The starting design was a nanobody of 122 residues, modelled with its CDR2 and CDR3 loops against a mostly helical surface of an enoyl-CoA hydratase/isomerase family protein from Alphaproteobacteria.

Target sequence: MTAKRVLSEHRTLPSGRLVADILLHAATRCNSLEPQILGELQTAFADALSAKAAFVTLTGDGRHFSTGGDVEAFHEAGDRYGYAERLVGQLQAIVGGMLASNAIIVAAAQGATTGGSAGLLFAADLVIMSEDAFLQPYYAEVGFAPDGGWCALLPERIGAGRALAVQLENRRIPARDALAFGIANRIVPADQLQSALAETVERLDADHVVDAMIAAKRLVWDEGRLDQIANRLAAEHAAFCAEIVKPGTERGMARFLSAL

Starting nanobody: QVQLVESGGGLVQAGGSLRLSCAASGLTFSRYNFGWFRQAPGKEREFVAAIFWDDFTYYADSVKGRFTISRDNSKNTQYLQMNSLKPEDTAVYYCAAQRLYNIVDPERYRYWGQGTQVTVSS

Computed backbone of the complex, before any changes:
């Protein structure tokens, strides 16, 4: 029996409304995305929404929020297509579910959020980043097609031109740029990240009408827009699976791993 | 035109088993998530089980360990195997489909079947 890689606790605000606190709990692996952590994350979100949580918080323990898919796991997989199909599909389901949920999702991220892990921030409703935090795709360096919403979601926030340039240049997006671009909503010192997250949820609940906030989320992510996002995520999934089996991608993975 | 058609309901004694089927047409079956909901007389429709297109499954606590959801993409059909049935499982069972939405919220399911009656006698 393997140890859990996602922890989830539910708590009640003074208003009586429920918060589900979801923690990526694999710091020794930099919260890298693999089938167990993604399956446990799917369950944690399903549990939160089944319990009618008004708020969901998403955090990661350790130095980094999450460093994306494990390149070594892809390289060493006996069936790379099947592994990619499963992993990218799990992430796509989580990202789509976050956008469609009737809860306000607040994420807090420190250190690196790379590759597909950035999708967890793109799909969150509010994002708090520590000063040291950054986003970076890495797909072009390794030879992967993008996943996680880098092409499906990020253009909604920063425009198609900037989103494409980020992919082509493997551009690092530090917290200050994420704030300026509207990817992040607040930046705090790393040692204040947890308290800022708690404060944000408490003030939203105290100062605003939760049903009105959820109504706004439903208007932004209406059925037509969600259908378009589903098609774009499916296109990312298909492209990732097609590229992962190519010789160029094999060489890219090998080169990335050999550079230590 | 999307259609979902349930079958396999009926009358069964407590402790017995039934297998429900939900045949889907008019959609790309392998890209949809499917669920089962149930509604007993005088009660709200409640979530029973769901299966994502990536084979992730999720169950209501009341049915965990007794019910199993599965899918067969080659037949465009999903199934609910119900074992160790109890009188409180008596309800109309509905299958439903959705693409990217949360699996437990009936408001997120776009397509619904007409329902099939399951009755569990003491």
């Amino acid at each position: 029996m393997t140890a859990k890689r996602v922890l989830s606790e539910h708590r009640t605000l003074p208003s009586g409304r429920l918060v589900a606190d979801i923690l990526l709990h694999a710091a020794t692996r930099c919260n890298s995305l693999e089938p167990q952590i993604l399956g446990e994350l799917q369950t944690a979100f399903a549990d939160a929404l089944s319990a009618k949580a008004a708020f969901v918080t998403l955090t990661g323990d350790g130095r980094h929020f999450s460093t994306g898919g494990d390149v070594e796991a892809f390289h060493e997989a006996g069936d790379r297509y099947g592994y990619a199909e499963r992993l990218v599909g799990q992430l796509q389901a989580i990202v789509g579910g976050m956008l469609a949920s009737n809860a306000i999702i607040v994420a807090a991220a420190q250190g690196a959020t790379t590759g597909g892990s950035a999708g967890l921030l793109f799909a969150a409703d509010l994002v708090i980043m520590s000063e040291d935090a950054f986003l970076q795709p890495y797909y072009a360096e390794v030879g992967f097609a993008p996943d996680g919403g880098w092409c499906a979601l990020l253009p909604e926030r920063i425009g198609a031109g900037r989103a494409l340039a980020v992919q082509l240049e493997n551009r690092r997006i530090p917290a200050r740029d994420a704030l300026a671009f509207g990817i992040a909503n607040r930046i705090v010192p790393a040692d204040q990240l947890q308290s800022a997250l708690a404060e944000t949820v408490e003030r939203l609940d105290a100062d605003h009408v939760v049903d009105a906030m959820i109504a706004a989320k439903r208007l932004v992510w209406d059925e037509g827009r969600l259908d378009q996002i589903a098609n774009r995520l499916a296109a990312e999934h298909a492209a990732f699976c097609a590229e992962i089996v190519k010789p160029g991608t094999e060489r890219g993975m090998a080169r990335f791993l050999s550079a230590l | 035109q999307v259609q979902l058609v349930e079958s396999g309901g009926g009358l069964v004694q407590a402790g017995g088993s039934l297998r429900l089927s939900c045949a889907a047409s008019g959609l790309t079956f392998s890209r949809y998530n499917f669920g089962w909901f149930r509604q007993a007389p005088g009660k709200e429709r409640e979530f029973v089980a769901a299966i994502f297109w990536d084979d992730f499954t999720y169950y209501a606590d009341s049915v965990k360990g007794r019910f199993t959801i599965s899918r067969d993409n080659s037949k465009n059909t999903q199934y609910l195997q119900m074992n160790s049935l109890k009188p409180e499982d008596t309800a109309v069972y509905y299958c439903a489909a959705q693409r990217l939405y949360n699996i437990v919220d009936p408001e997120r399911y776009r397509y619904w079947g007409q329902g099939t009656q399951v009755t569990v006698s003491s």

Residues are numbered sequentially along each chain, not by an antibody scheme. All structures and outcomes here were computed, and none was tested by experiment.

In CDR2, Phe52 and Trp53 lay against the target around Gly89 and Ala93, while Phe56 and Tyr58 followed the target helix from Gln42 to Asp47. In CDR3, Leu100 nestled among target Gly96, Ile229 and Ala230, and Val104 covered target Leu49 and Ser50. The binder's Arg99, Asp105, Arg108 and Arg110 supplied polar links. Each trial was compared with the best design so far, called the reference.

Trial 1 combined D54L and Y58F in CDR2 and ranked lower than the starting design. Asp54 had only grazed the target, whereas Tyr58 had hydrogen-bonded to target Asp47. Phenylalanine lacks the hydroxyl for such a bond, but the variant could not be placed reliably, and neither mutation could be blamed alone.

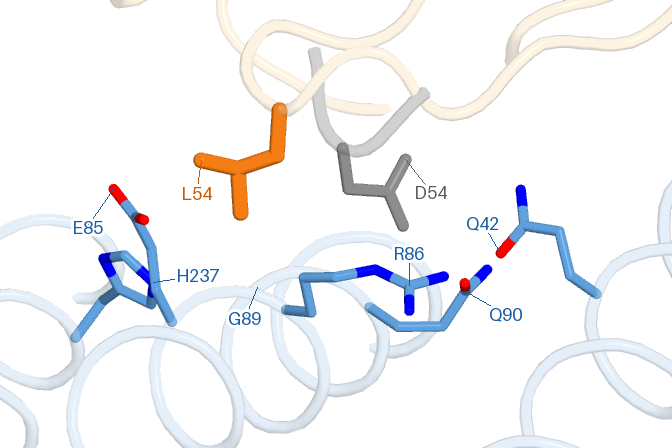
D54L near target Gln42, Gly89 and Gln90, with the old side chain in gray, the new one in orange and target residues in blue. The close-ups each come from a single predicted structure, whose polar contacts are dashed; the discussion ignores those that don't recur across predictions.

Trial 2, D105I in CDR3, was predicted to destabilize the complex. Asp105 had formed a hydrogen bond with target Asn102, which an isoleucine side chain cannot do. That loss was a plausible cause, though the new pose was too uncertain to confirm it.

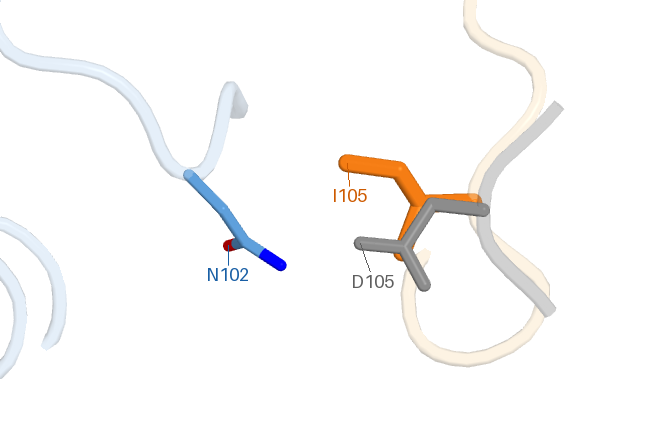
D105I beside target Asn102.

In trial 3, F56V and Y58D lowered predicted affinity. Both removed aromatic rings from the target's Gln42 to Asp47 stretch, and the new aspartate may have been repelled by target Asp47. No dependable pose emerged to check this.

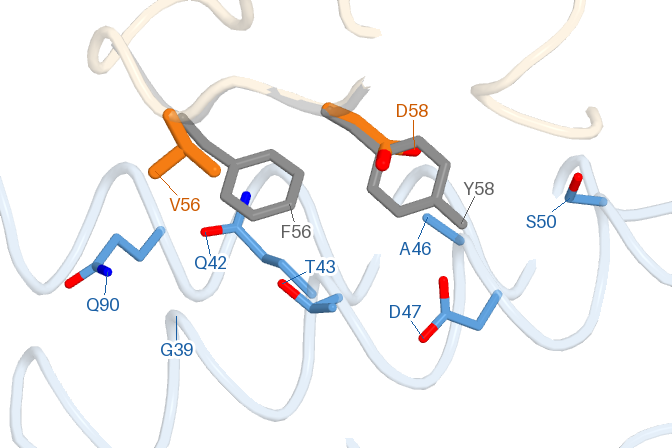
F56V and Y58D laid onto the earlier pose, near target Gln42, Thr43, Ala46 and Asp47.

Trial 4 made D54N, which ranked higher and became the reference. Asp54 had brushed target Gln42, Gly89 and Gln90, and Asn54 touched target Gly89, Gln90 and Ala93 just as lightly. The contacts explained little, although a neutral amide may be easier than a charge to accommodate beside this uncharged patch.

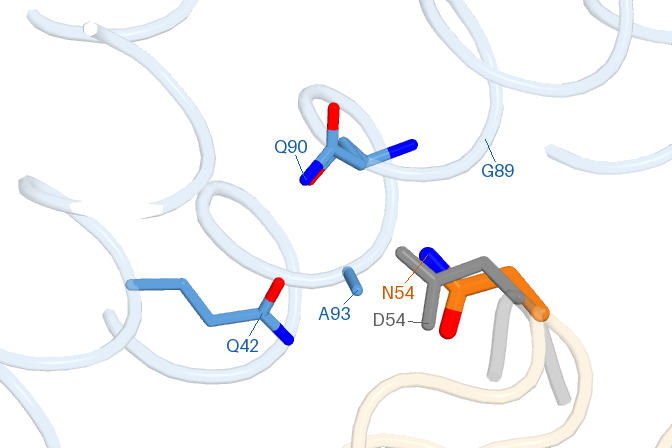
D54N with target Gln42, Gly89, Gln90 and Ala93.

With Q98A and Y101I in CDR3, trial 5 greatly increased predicted affinity, and both mutations were kept. Position 98 had no steady target contact before or after. Tyr101 had by now only skimmed target Ala100, and Ile101 skimmed that residue and target Gly97.

The clearer changes lay elsewhere. Arg31 met target Ala234, Asn54 settled on target Gly89, and Arg99 hydrogen-bonded to the backbone of target Ala230, while Val104 left target Leu49. The pair may have helped the loops seat differently, but their separate shares were unknown.

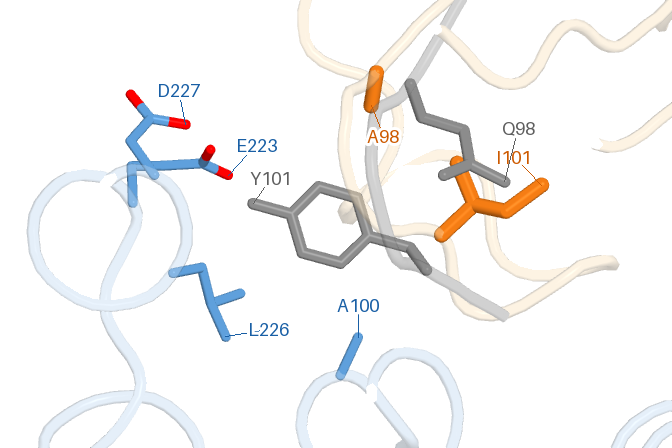
Q98A and Y101I with target Ala100, Glu223, Leu226 and Asp227.

Trial 6 paired F52I with R110M and ranked far lower. Phe52 had rested on target Ala93, which isoleucine scarcely reached. Arg110 had formed a salt bridge with target Glu223, which neutral methionine could not preserve. The bridges from binder Asp105 and Glu107 to target Arg218 also disappeared, suggesting a wider loss of charge pairing.

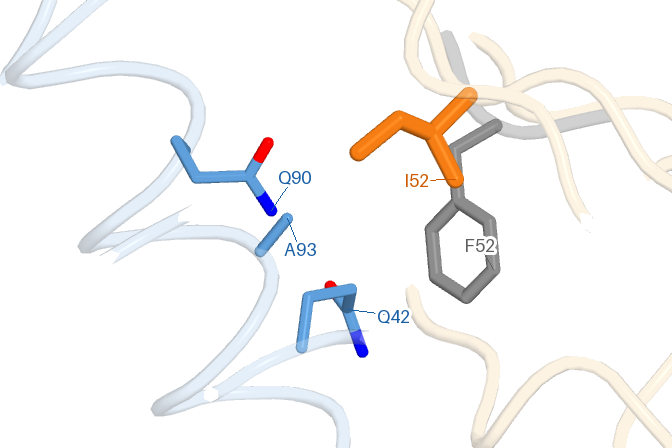
F52I near target Gln42, Gln90 and Ala93.

Predicted affinity decreased in trial 7, which introduced F56L and D105S. Leu56 lay against target Gln90 instead of Gln42 and Thr43. Ser105 merely brushed target Leu49, giving up the aspartate's hydrogen bond to target Asn102 and salt bridge to target Arg218. Either loss could have outweighed the packing gained elsewhere in CDR3.

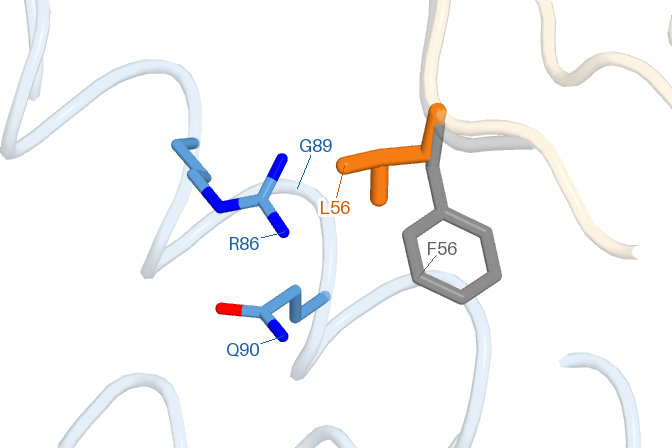
F56L with the old binder laid onto the new pose, near target Arg86, Gly89 and Gln90.

Trial 8, N102D in the binder's CDR3, was predicted to stabilize the complex and was carried forward. The asparagine had leaned on target Ser101. Aspartate kept that contact, reached target Leu49 and hydrogen-bonded to the backbone of the target's own Asn102. A carboxylate is a good acceptor for a backbone NH, which probably suited this target loop.

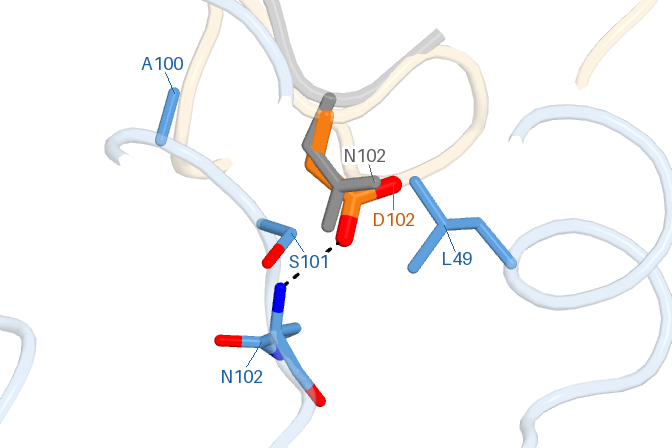
Binder mutation N102D beside target Leu49, Ala100, Ser101 and Asn102.

Trial 9 tested R31D in CDR1 and left predicted affinity about the same, so the reference kept arginine. Arg31 had been only in glancing contact with target Ala234, and aspartate made no lasting contact. Tolerance of a charge reversal suggested a peripheral position.

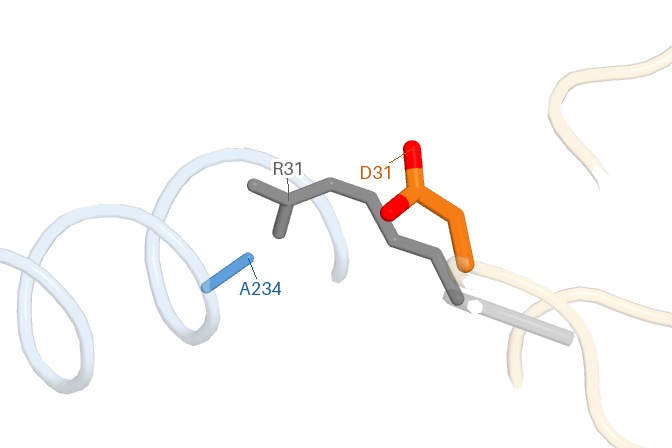
R31D near target Ala234.

In trial 10, F56L together with D102S ranked lower. Leucine again traded the target helix bearing Gln42, Thr43 and Ala46 for target Gln90. Ser102 stayed against target Ser101 and reached target Gly97, but lost target Leu49 and the backbone hydrogen bond. In both F56L variants, Tyr58 stopped packing against target Asp47, hinting that Phe56 helped position its neighbour.

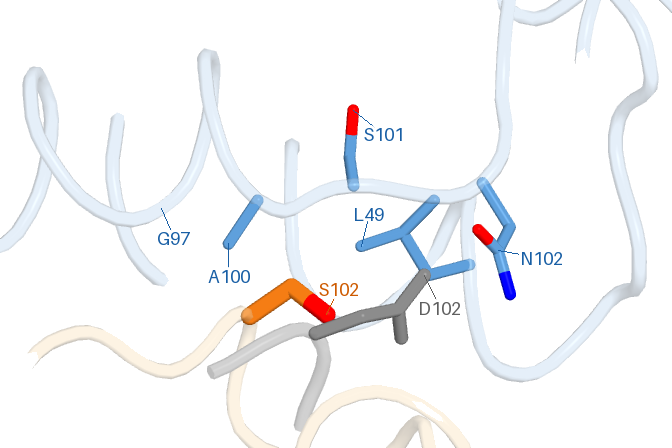
D102S among target Leu49, Gly97, Ser101 and Asn102.

Trial 11 brought W53A and I103P, and predicted affinity was higher, making this the reference. Trp53 had lain against target Gly89, Gln92 and His237, and alanine retained none of this. Pro103 gave up the isoleucine's contact with target Ala46 and only grazed target Leu49.

Meanwhile, Asn54 gained a hydrogen bond to target Gln42, and Val104 returned to target Leu49. Removing the bulky ring may have let CDR2 settle, or proline may have stiffened CDR3 in a useful shape. The trial could not separate these possibilities.

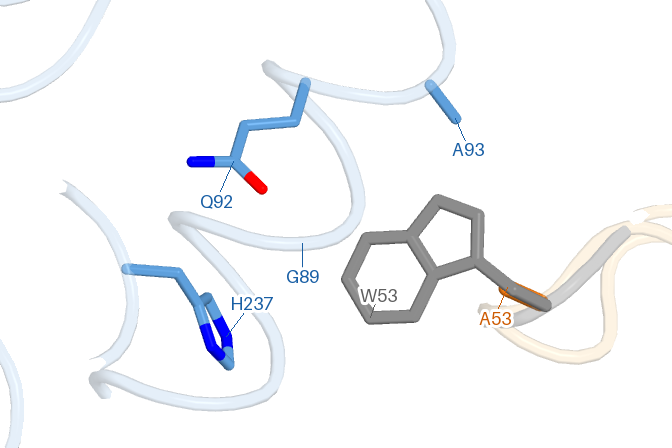
W53A with target Gly89, Gln92, Ala93 and His237.

F52I and V104G, in trial 12, were predicted to destabilize the complex severely. Position 52 touched target Gln42 and Ala93 lightly with either side chain. Glycine, however, lost the valine's cover of target Leu49 and Ser50, and Tyr58 came away from target Asp47 and Ser50. Lost packing and a more flexible CDR3 may have loosened this whole edge, though F52I could have contributed.

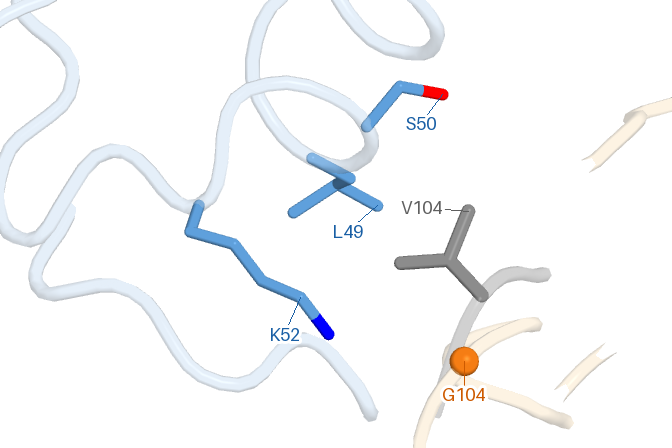
V104G near target Leu49, Ser50 and Lys52.

Trial 13 combined D102M with V104L and ranked far lower. Met102 still lay against target Leu49 and Ser101 but lacked the aspartate's hydrogen bond to the target backbone. Leu104 held target Ser50 without Leu49, and Asn54 lost its bond to target Gln42. Extra hydrophobic bulk seemed a poor substitute for a close fit and a polar link.

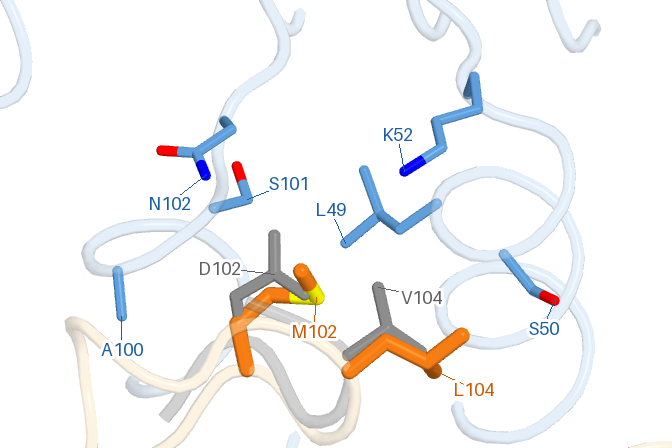
D102M and V104L with target Leu49, Ser50, Ser101 and Asn102.

In trial 14, L100F decreased predicted affinity. Phenylalanine kept the leucine's contacts with target Gly96, Leu226 and Ala230 and added target Ile229 and Leu233. Yet Asp102 left target Ser101, Val104 left target Leu49, and Asp105 lost its salt bridge to target Arg218. The larger ring apparently gained local packing at the expense of the rest of CDR3.

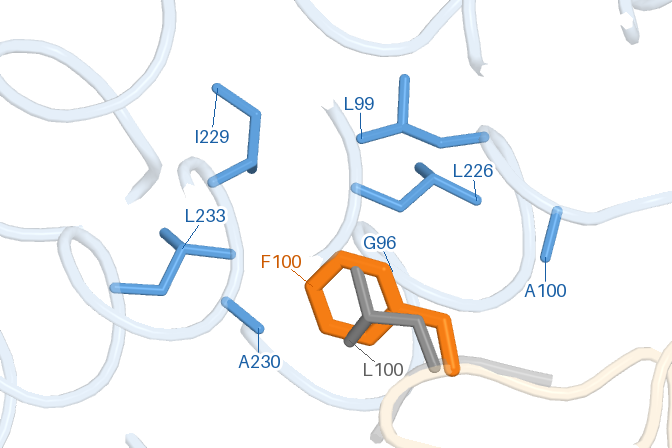
L100F among target Gly96, Leu226, Ile229, Ala230 and Leu233.

Trial 15, N54D with E107G, ranked about level with the reference and was not adopted. Asp54 exchanged the hydrogen bond to target Gln42 for packing against target Gly89 and Gln90. Gly107 replaced the salt bridge to target Arg218 with a hydrogen bond from its own backbone. These exchanges may have balanced out.

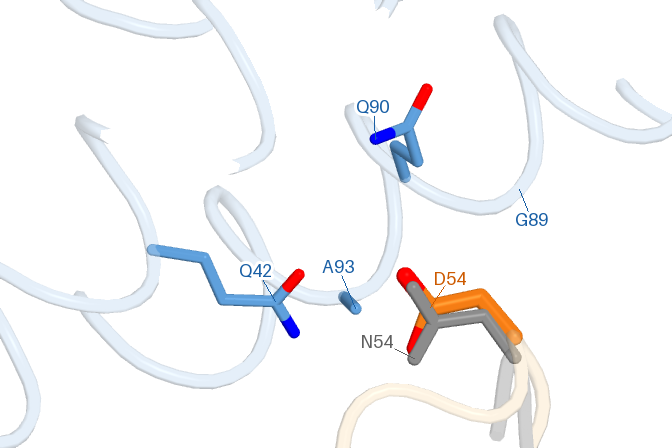
N54D near target Gln42, Gly89, Gln90 and Ala93.

Trial 16 introduced Y58L and R108K, and predicted affinity was much lower. Leu58 retained target Ala46 but lost target Asp47 and Ser50, hydrogen bond included. Lys108 still bonded to the backbone of target Ala100 and reached target Asn102, but lacked the arginine's bond to the backbone of target Trp221 and its packing against target Ala100 and Leu226. Lysine preserves charge without the broad, flat guanidinium group, so either mutation may have been costly.

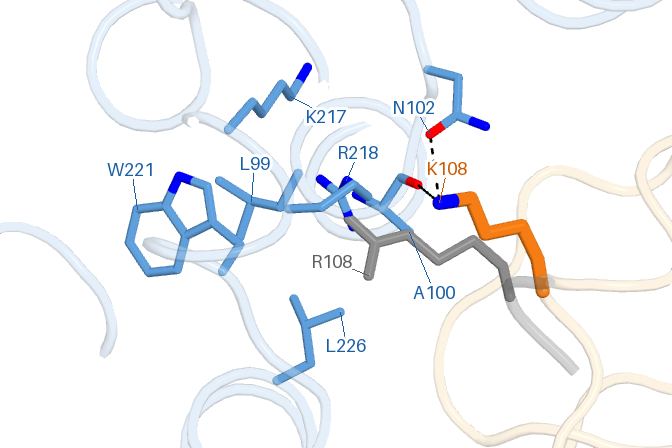
R108K with target Ala100, Asn102, Arg218, Trp221 and Leu226.

With F56V and R99I, trial 17 ranked far lower. Phe56 had covered target Gln42, Thr43 and Ala46, while Arg99 had hydrogen-bonded to target Asn231 and the backbone of target Ala230. Shorter aliphatic side chains probably could not fill those roles, but the variant had no trustworthy pose to inspect.

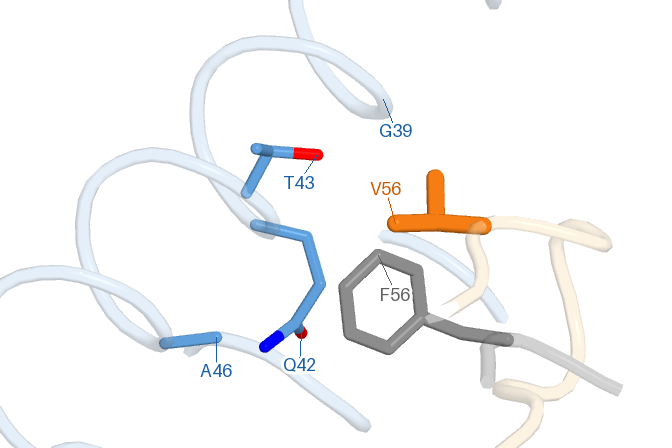
F56V near target Gly39, Gln42, Thr43 and Ala46.

The best design was the reference established in trial 11, carrying W53A, D54N, Q98A, Y101I, N102D and I103P. It ranked far higher than the start, and its interface was predicted with confidence.

Final nanobody: QVQLVESGGGLVQAGGSLRLSCAASGLTFSRYNFGWFRQAPGKEREFVAAIFANDFTYYADSVKGRFTISRDNSKNTQYLQMNSLKPEDTAVYYCAAARLIDPVDPERYRYWGQGTQVTVSS

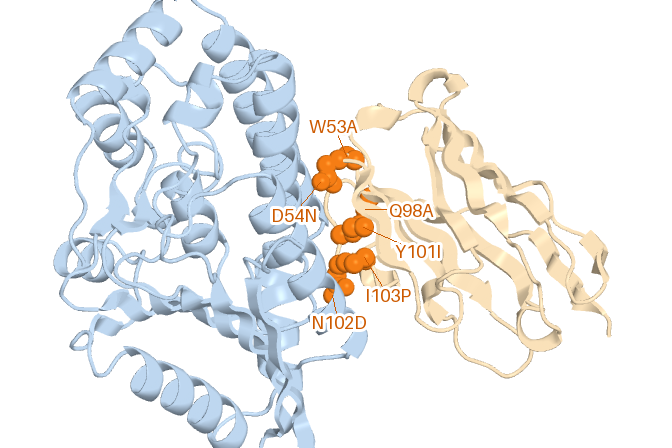
The whole final complex, with the target in pale blue, the binder in pale orange and side chains that differ from the start as orange spheres.

Against this target, the predictions favored aromatic side chains at binder positions 56 and 58 along the target's Gln42 to Ser50 helix, with tyrosine at 58 to bond to target Asp47. In CDR3, they favored moderate hydrophobic bulk at Leu100 and Val104, and a short acceptor, Asp102, facing the target's loop backbone. The binder's Arg99 and Arg108 donated hydrogen bonds, Arg110 paired with target Glu223 and Asp227, and Asp105 met target Arg218, as did the seemingly more replaceable Glu107. Several of these preferences rested on paired mutations and were therefore less certain.

The changes to avoid, by these predictions, were shrinking the rings at binder positions 52, 56 and 58, enlarging Leu100, resizing Val104, and removing the polar links at 99, 102, 105, 108 and 110. Room for improvement lay mostly beside these anchors, with neutral asparagine at 54, smaller residues at 53, 98 and 101, and proline at 103.